Redesigning a nanobody against a DUF2203 family protein, one design at a time

The target is a DUF2203 family protein from Bacillaceae, and the binder is a nanobody (VHH). Residues are numbered sequentially along each chain.

Target sequence: MFRKYFGLKEANAVLPDVREEMVHLQHLQHEYKTSYHHLQAVKKGRLQEDTTFKEDIFVLESAIDFMEIQALQLLQQLEAAGIYIKSIEKGIVAFPARLDGKSIFLSWKQGEEYISYYYEWSESMEHRRTIGKTDDD

Starting nanobody sequence: QVQLVESGGGLVQAGGSLRLSCAASGIFLFQYGVGWYRQAPGKERELVAGIDNDDSETYYADSVKGRFTISRDNAKNTVYLQMNSLKPEDTAVYYCAASVFPGSTNAYWGQGTQVTVSS

Predicted structure:
């Protein structure tokens, strides 16, 4: 199903790098949204084309294109390492793992110190459960 | 080898409905925003509907609001576009695209499926 399955210790060991990648993706998302809104405002606010208008549009479109390419490259790098971004905005990351012969996601959300939850891979993270919960038996 | 394959296009009378599907292989669509674009002959390609990777936000062009619904089935690695109350103006080739940012053209693209709405 997935190309790589993580142990919990293995996933937590790479988590610091994943945190940094998430911050970078979130920065790119913010800059992308800002540049996109700026581009639309420039187009709407200028009724006539002139040299400055075309240069402003070119610069904004080039910056947007560059940010799109950077974000795709980051996502592809994580994907190649077997790590999935579930939400850039909410800071949600999933690590495929095995539990009782089933494919699950080890779940991390930005703000959590380490990976403490999991859920079945096709479900929403809203259904996540605590890892290693001890039933005192 | 990433592939997006659109299906569900065809000829339909005005007022009718079609459901387009975009099935992916080589990537998991659940980590991408997905957009449906259309291009009529002699027209620029336009984004008509989009859904982000956690399904929390959707986008619809004004021309299709209330008539088109985008949805995702992660277990099937597929995104759908339900098109109701079709008009001749909806005639176009429809493309799906998977990207990190919704609306981005730096994306994985399908080859398109023709939708023709007759009066």

Everything below, structures and outcomes alike, is computed; no binding has been measured in an assay. Each design is compared with the baseline, meaning the best design so far, which at first is the starting nanobody.

The first design carries Asn53→Glu + Phe101→Ile. It scores below the baseline, which stays as it was. In CDR2, the baseline's Asn53 hydrogen-bonds to the backbone of the target's Lys86, whereas Glu53 only rests against the target's Ser87. In CDR3, Phe101 lies against the target's Leu28, Gln29, Tyr32, Glu68 and Ala71, and Ile101 keeps just Tyr32 and Ala71. The binder's Tyr32 and Asp54 also lose hydrogen bonds, to the target's Glu79 and Ser87. The smaller, non-aromatic Ile probably covers this patch less well, though the two changes are not separated.

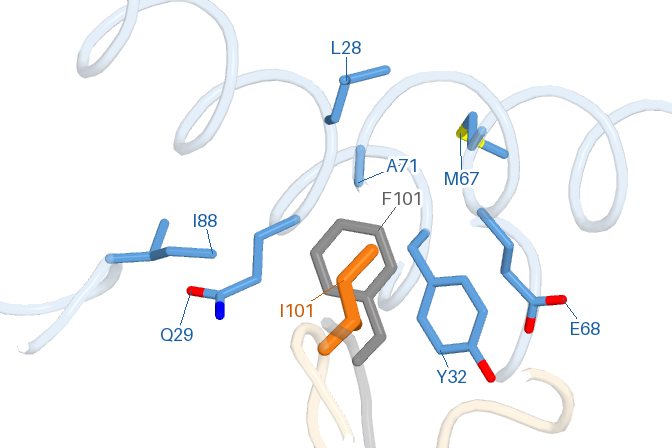
Phe101→Ile, with the old side chain in gray, the new one in orange and target residues in blue, including Leu28, Gln29, Tyr32, Glu68 and Ala71. Dashes in these pictures mark polar contacts in a single prediction; the text follows the consensus of the predictions, so the two can differ.

Next come Gln31→Val + Phe101→Leu. This pair underperforms the baseline in silico, so neither mutation is kept. Gln31, in CDR1, hydrogen-bonds to the target's Glu79 and to the backbone of its Ile85. Val31 still packs against the target's Leu75, Glu79 and Tyr84, but makes neither hydrogen bond. Leu101 retains most of Phe101's neighbors and gives up Leu28. A likely factor is polarity: Val has no polar group with which to replace what Gln31 offered.

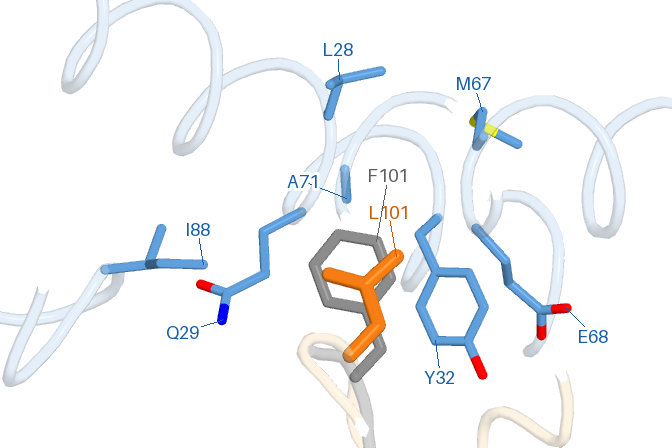
Phe101→Leu beside the target's Leu28, Gln29, Tyr32, Glu68 and Ala71.

The following design combines Ile27→Tyr in CDR1 with Asp54→Trp in CDR2. Its predicted affinity is far lower, and the baseline is unchanged. Ile27 packs against the target's Glu79, a contact that nearly vanishes with Tyr27. Asp54 hydrogen-bonds to the target's Ser87 and forms a salt bridge with its Lys90; Trp54 keeps only the packing on Ser87. The binder's Asn53 also lets go of the Lys86 backbone. Trp carries no negative charge to pair with Lys90, which may account for part of the drop.

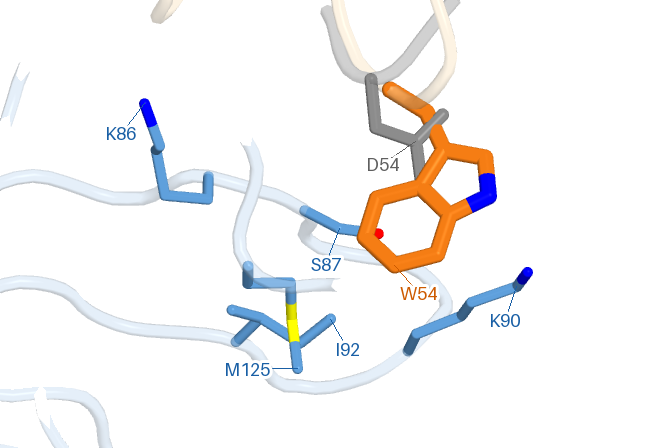
Asp54→Trp near the target's Lys86, Ser87 and Lys90.

Phe28→Thr + Tyr32→Trp + Val100→Trp are tried together. The design falls far below the baseline and is set aside. Thr28 gains hydrogen bonds to the target's Glu79 and stays on Tyr84, but loses Phe2. Trp32 holds on to the target's Leu75 and Glu79 and adds Leu72. Trp100 spreads across the target's Leu28, Gln29, Tyr32, Ala71, Leu75 and Ile88, while its neighbor Phe101 loses Leu28 and Glu68. So several contacts increase even as the prediction worsens. One inference is that the large Trp100 crowds Phe101 out of some of its space.

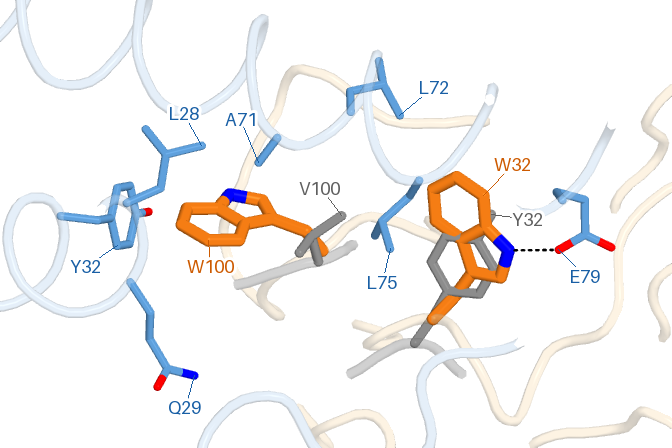
Val100→Trp and Tyr32→Trp against the target's Leu28, Tyr32, Ala71, Leu72, Leu75 and Glu79.

Another design makes three mutations, Phe30→Asn + Ser56→Arg + Asn106→Ser. It is predicted to impair binding severely, and the baseline stands. Phe30, in CDR1, packs on the target's Tyr84, Lys86 and Phe105; Asn30 scarcely reaches Lys86. Arg56, in CDR2, sits close to the target's Lys90, which has the same charge. In CDR3, Asn106 hydrogen-bonds to the target's Asp65 and Glu68, and Ser106 makes neither bond. The loss of Phe30's large aromatic surface is a plausible contributor, but the design cannot show which mutation matters most.

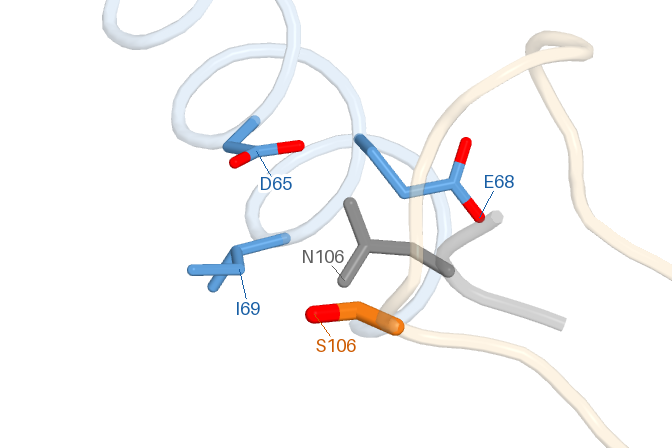
Asn106→Ser near the target's Asp65, Glu68 and Ile69.

Tyr32→Phe + Val100→Pro + Phe101→Val form the next set. Predicted affinity is much lower, and none of the three is adopted. In the baseline, Tyr32 packs on the target's Leu75 and hydrogen-bonds to its Glu79, Val100 sits on Ala71, Leu72 and Leu75, and Phe101 fills the neighboring patch. The model does not settle on a trustworthy arrangement for the new complex, so its contacts cannot be read. Phe32 has no hydroxyl for the bond to Glu79 and Val101 is much smaller than Phe, either of which might contribute.

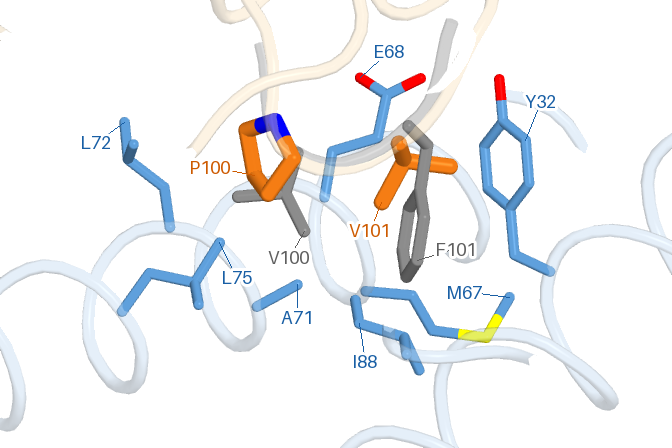
Val100→Pro and Phe101→Val near the target's Tyr32, Glu68, Ala71, Leu72 and Leu75.

Val100→Ala + Ser104→Ala, both in CDR3, come next. The design outperforms the baseline in silico and replaces it, carrying both mutations forward. Ala100 still packs on the target's Ala71 and Leu75 but gives up Leu72. Ala104 loses Ser104's side-chain hydrogen bond to the target's Glu68, yet stays against that residue, and its backbone now hydrogen-bonds to the target's Tyr32. Elsewhere the binder's Tyr32 gains packing on the target's Leu72. Smaller side chains may let the loop sit more comfortably here, though the two changes are not tested apart.

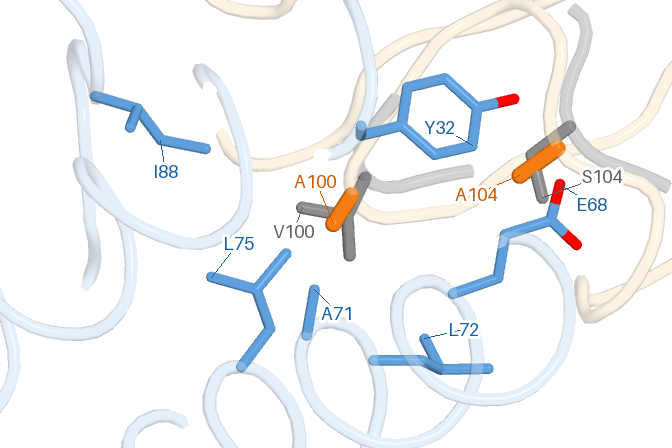
Val100→Ala and Ser104→Ala beside the target's Tyr32, Glu68, Ala71, Leu72 and Leu75.

On this new baseline, the next design makes Gln31→Ser + Ala107→Gly. It is predicted to strengthen binding, and both mutations are kept. Ser31 retains the hydrogen bond to the backbone of the target's Ile85, but drops Gln31's bond to Glu79 and its packing on Tyr84. Position 107, in CDR3, only grazes the target's Leu72 before and after. The binder's Tyr32 gains packing on the target's Glu79, while Ile27 and Phe28 lose contacts with that same residue. On balance the contacts do not explain the gain.

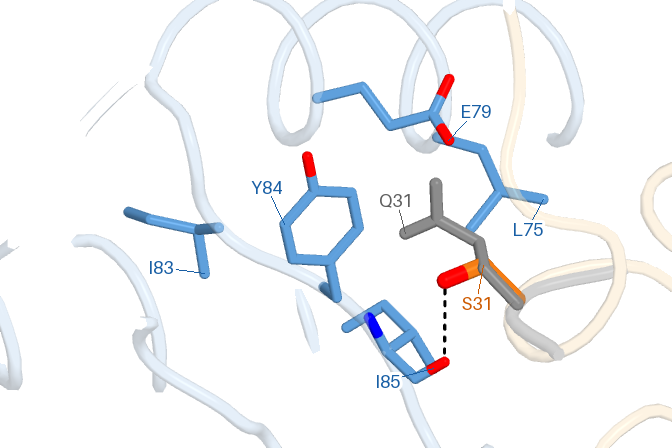
Gln31→Ser near the target's Leu75, Glu79, Tyr84 and Ile85.

Tyr32→Asp + Gly107→Lys follow. This design scores far below the baseline, which does not change. Tyr32 had been packing on the target's Leu75 and Glu79 and hydrogen-bonding to Glu79. With Asp32 and Lys107 the model finds no dependable placement, so there are no new contacts to interpret. Asp is smaller than Tyr and, like Glu79, negatively charged, so repulsion is a reasonable suspicion. What Lys107 contributes is unknown.

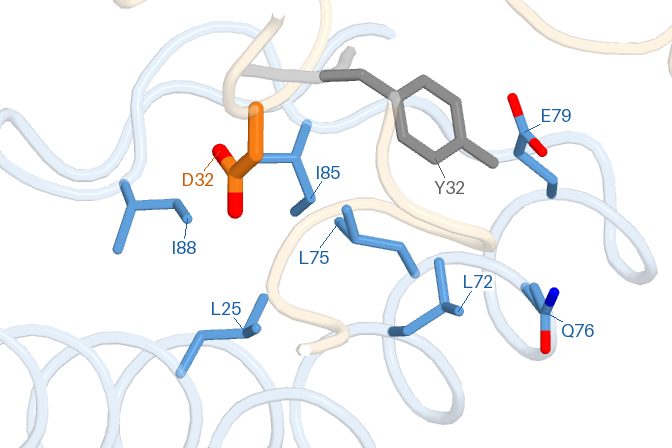
Tyr32→Asp, laid onto the earlier design's pose, near the target's Leu72, Leu75, Gln76 and Glu79.

The next design joins Gly33→Ala + Asn53→Asp + Pro102→Ile. It is predicted to improve binding and becomes the baseline with all three mutations. Ala33, in CDR1, makes no lasting contact with the target, just like Gly33. Asn53 had only been skimming the target's Ile85 to Ile88 stretch; Asp53 packs on Ser87 and hydrogen-bonds to the backbone of Ile88. Ile102's backbone hydrogen-bonds to the target's Tyr32, and the binder's Asp54 recovers its salt bridge with Lys90. These firmer polar contacts may underlie the gain, but no single mutation can claim it.

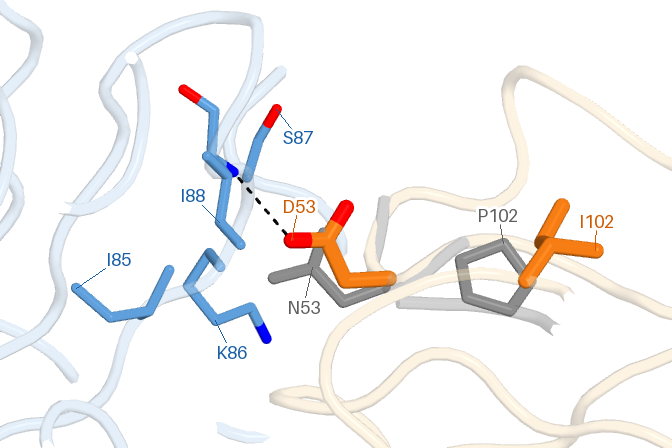
Asn53→Asp and Pro102→Ile, with the target's Ile85, Lys86, Ser87 and Ile88.

Ser31→Leu + Gly103→Phe + Ala104→Ser are then introduced together. The design scores below the baseline, so all three are dropped. Leu31 packs on the target's Glu79, Tyr84 and Ile85, but no longer hydrogen-bonds to the Ile85 backbone. Phe103 finds the target's Tyr36, and Ser104 adds a hydrogen bond to Glu68. Against these gains, the binder's Phe30 loses the target's Phe105 and Asp53 loses Ser87. Replacing a small polar residue with a greasy one at position 31 may be part of the cost.

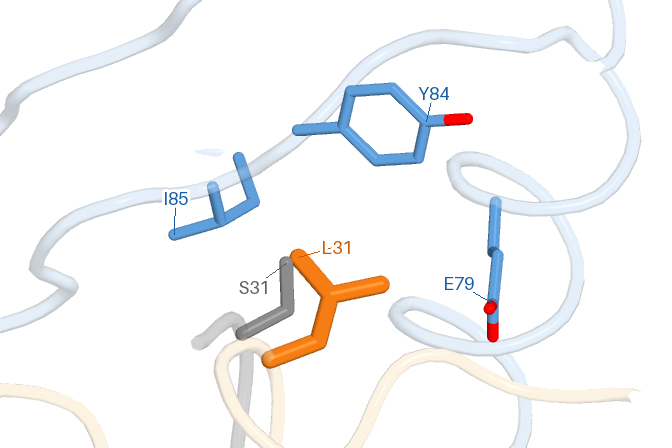
Ser31→Leu against the target's Glu79, Tyr84 and Ile85.

Ile27→Arg + Phe30→Arg + Ala104→His make up another design. Predicted affinity is lower than the baseline's, and nothing is carried forward. Arg27 has no lasting contact with the target. Arg30 gives up Phe30's packing on the target's Tyr84, Lys86 and Phe105, and ends up near Lys86. His104 hydrogen-bonds to the target's Glu68 but no longer touches Tyr32. The likeliest problem is at position 30, where a positive charge meets another positive charge and an aromatic surface is lost.

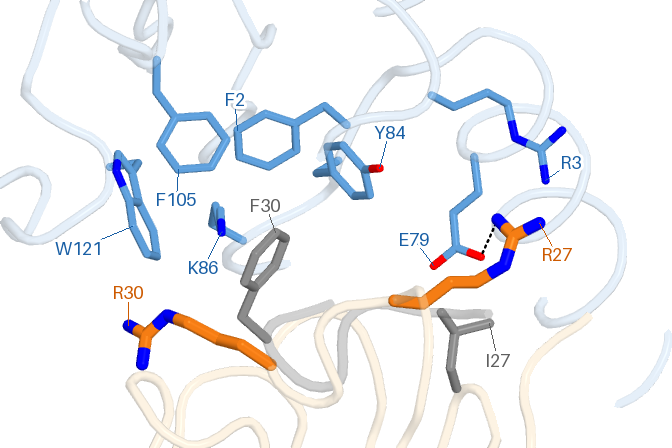
Phe30→Arg and Ile27→Arg near the target's Phe2, Glu79, Tyr84, Lys86 and Phe105.

Ser31→Gln + Asp54→Tyr return to two positions seen before. The pair underperforms the baseline in silico and is not kept. Gln31 looks productive, hydrogen-bonding to the backbones of the target's Leu75, Ile83 and Ile85 and packing on Glu79 and Tyr84. Tyr54 packs on the target's Lys86, Ser87 and Ile88, but the salt bridge with Lys90 disappears, and the binder's neighboring Asp53 loses its contacts with Ser87 and Ile88. Losing the negative charge at 54 may outweigh the added contacts.

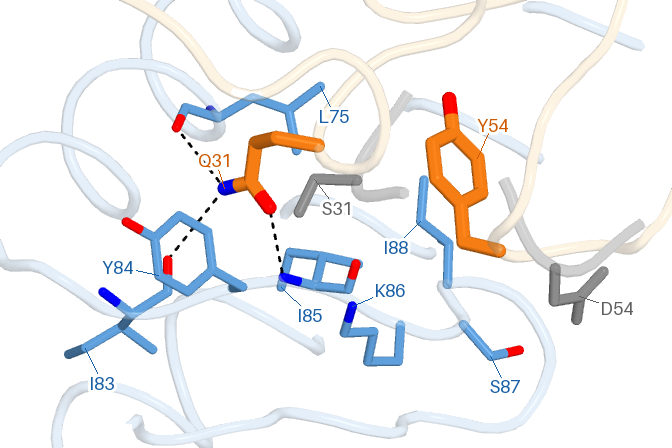
Ser31→Gln and Asp54→Tyr near the target's Leu75, Ile83, Ile85, Ser87 and Ile88.

Now Asp53→Glu + Asp54→Thr + Asn106→Asp are combined. The result is about level with the baseline, which is retained. Glu53 preserves the packing on the target's Ser87 and the hydrogen bond to the Ile88 backbone. Thr54 stays on Ser87 without the salt bridge to Lys90. Asp106 sits close to the target's Asp65 and Glu68, both of like charge, yet its backbone still hydrogen-bonds to Glu68. Gains and losses may cancel here, so the tie does not prove each mutation harmless.

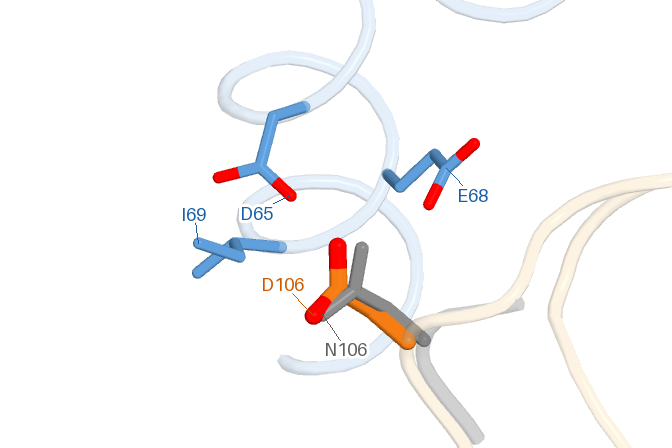
Asn106→Asp beside the target's Asp65, Glu68 and Ile69.

Ser31→Gly + Tyr32→Thr + Phe101→Met are tested as a group. The design is predicted to weaken binding, and the baseline remains. Gly31 has no side chain to hydrogen-bond to the Ile85 backbone. Thr32 loses all steady contact with the target, including Tyr32's packing on Leu75 and Glu79. Met101 covers much of Phe101's patch, gaining the target's Glu68 but losing Leu28. Thr is probably too small to do Tyr32's work.

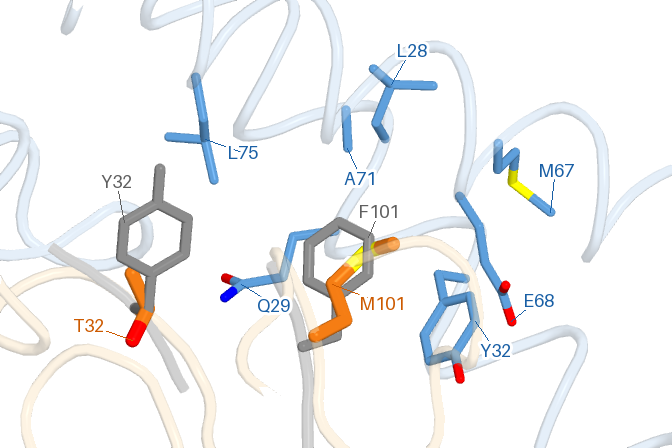
Phe101→Met and Tyr32→Thr near the target's Leu28, Gln29, Tyr32, Glu68, Ala71 and Leu75.

The next design pairs Tyr32→Ala with Gly103→Gln. It scores far below the baseline, and neither mutation is adopted. Ala32 can offer neither the aromatic ring nor the hydroxyl that Tyr32 brings to the target's Leu75 and Glu79. Again the model gives no reliable complex, so the role of Gln103, at a position that merely brushed the target's Tyr32 and Glu68, is unclear. The loss of Tyr32's size and polarity is the more likely cause.

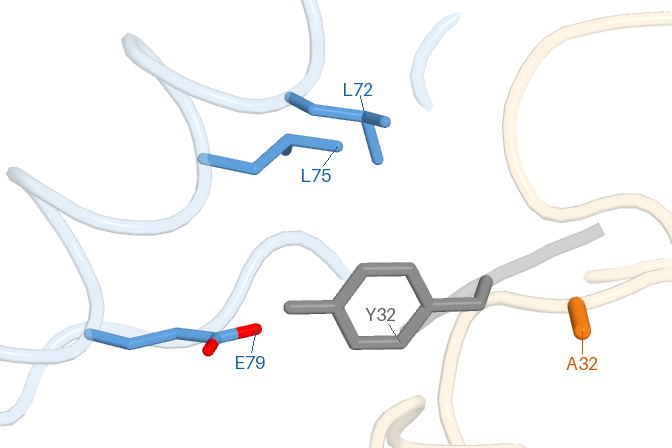
Tyr32→Ala near the target's Leu72, Leu75 and Glu79.

Asp54→Trp + Thr105→Ser + Asn106→Gly follow. Together they are predicted to impair binding, and the baseline is kept. Trp54 reaches a new set of target residues, Lys86, Ile92, Tyr119, Ser124 and Met125, but leaves Ser87 and Lys90. Ser105 keeps the backbone hydrogen bond to the target's Glu68. Gly106 keeps its own backbone bond to Glu68 but has no side chain to bond with Asp65. Swapping charged and polar groups for broad packing seems a poor trade here.

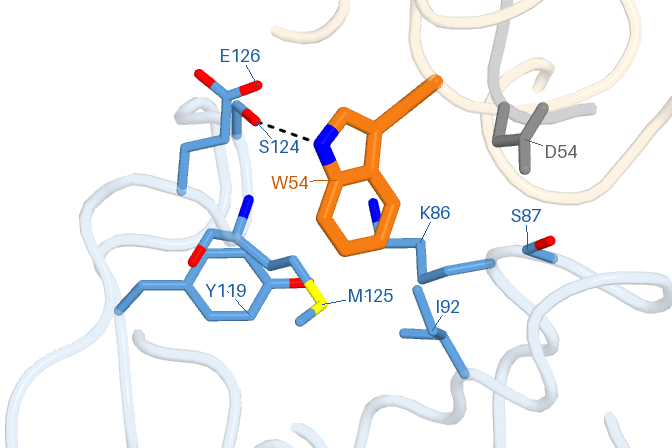
Asp54→Trp near the target's Lys86, Ser87, Ile92, Tyr119, Ser124 and Met125.

Asp53→Leu + Ala100→Lys form the last design. It falls far below the baseline, which therefore stands. Leu53 packs on the target's Ile85 and Lys86, but loses Ser87 and the hydrogen bond to the Ile88 backbone. Lys100 lies among the target's Leu25, Ala71, Leu75, Ile85 and Ile88. Placing a charged side chain in such greasy surroundings is probably unfavorable.

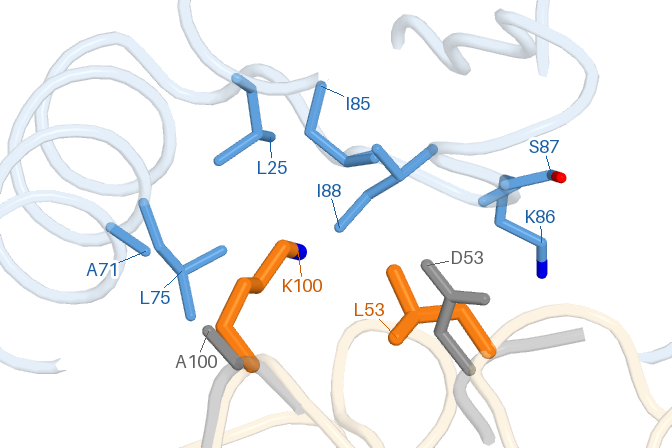
Ala100→Lys and Asp53→Leu near the target's Leu25, Ala71, Leu75, Ile85, Ser87 and Ile88.

The overall best is thus the design that added Gly33→Ala + Asn53→Asp + Pro102→Ile to the four mutations already kept, Val100→Ala, Ser104→Ala, Gln31→Ser and Ala107→Gly. It is predicted to bind far better than the starting nanobody.

Final nanobody sequence: QVQLVESGGGLVQAGGSLRLSCAASGIFLFSYAVGWYRQAPGKERELVAGIDDDDSETYYADSVKGRFTISRDNAKNTVYLQMNSLKPEDTAVYYCAASAFIGATNGYWGQGTQVTVSS

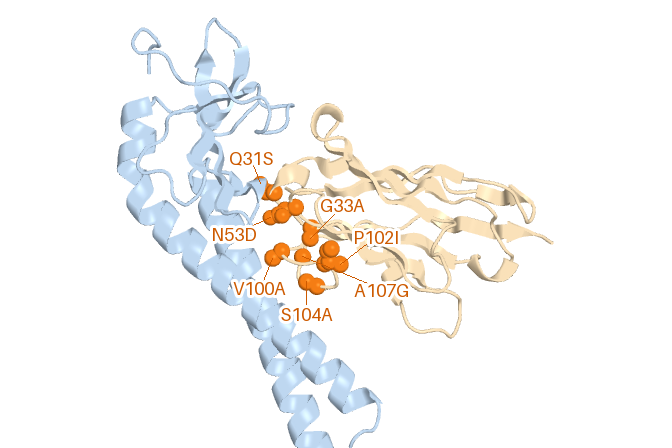
The whole final complex, with the target in pale blue, the binder in pale orange and the side chains that differ from the start as orange spheres.

What does this target want from a binder? The predictions favor an aromatic residue at two positions above all. Phe101 covers the target's Leu28, Gln29, Tyr32 and Ala71, and every design that replaces it, with Ile, Leu, Val or Met, scores lower. Tyr32 joins packing on Leu75 and Glu79 with a hydrogen bond to Glu79; Trp, Phe, Asp, Thr and Ala all appear in losing designs. Phe30 also looks valuable against Tyr84, Lys86 and Phe105, since Asn and Arg there both accompany losses. Other mutations were always present, so these are strong hints, not proof.

Around them, small residues seem to suit positions 100 and 104, where Ala arrives with a gain, and position 31, where Ser does. Near Ser87, Ile88 and Lys90, the predictions favor acidic residues at 53 and 54, although Glu53 and Thr54 take part in a tie. Asn106 serves well beside Asp65 and Glu68; Ser and Gly there go with losses, while Asp shares in that same tie.

The things to avoid are Trp or Lys at 100, bulky aromatics at 54, a greasy residue at 31 or 53, and a positive charge at 30 near Lys86. More contacts alone are a poor guide: several designs gain them and are still predicted to bind less well.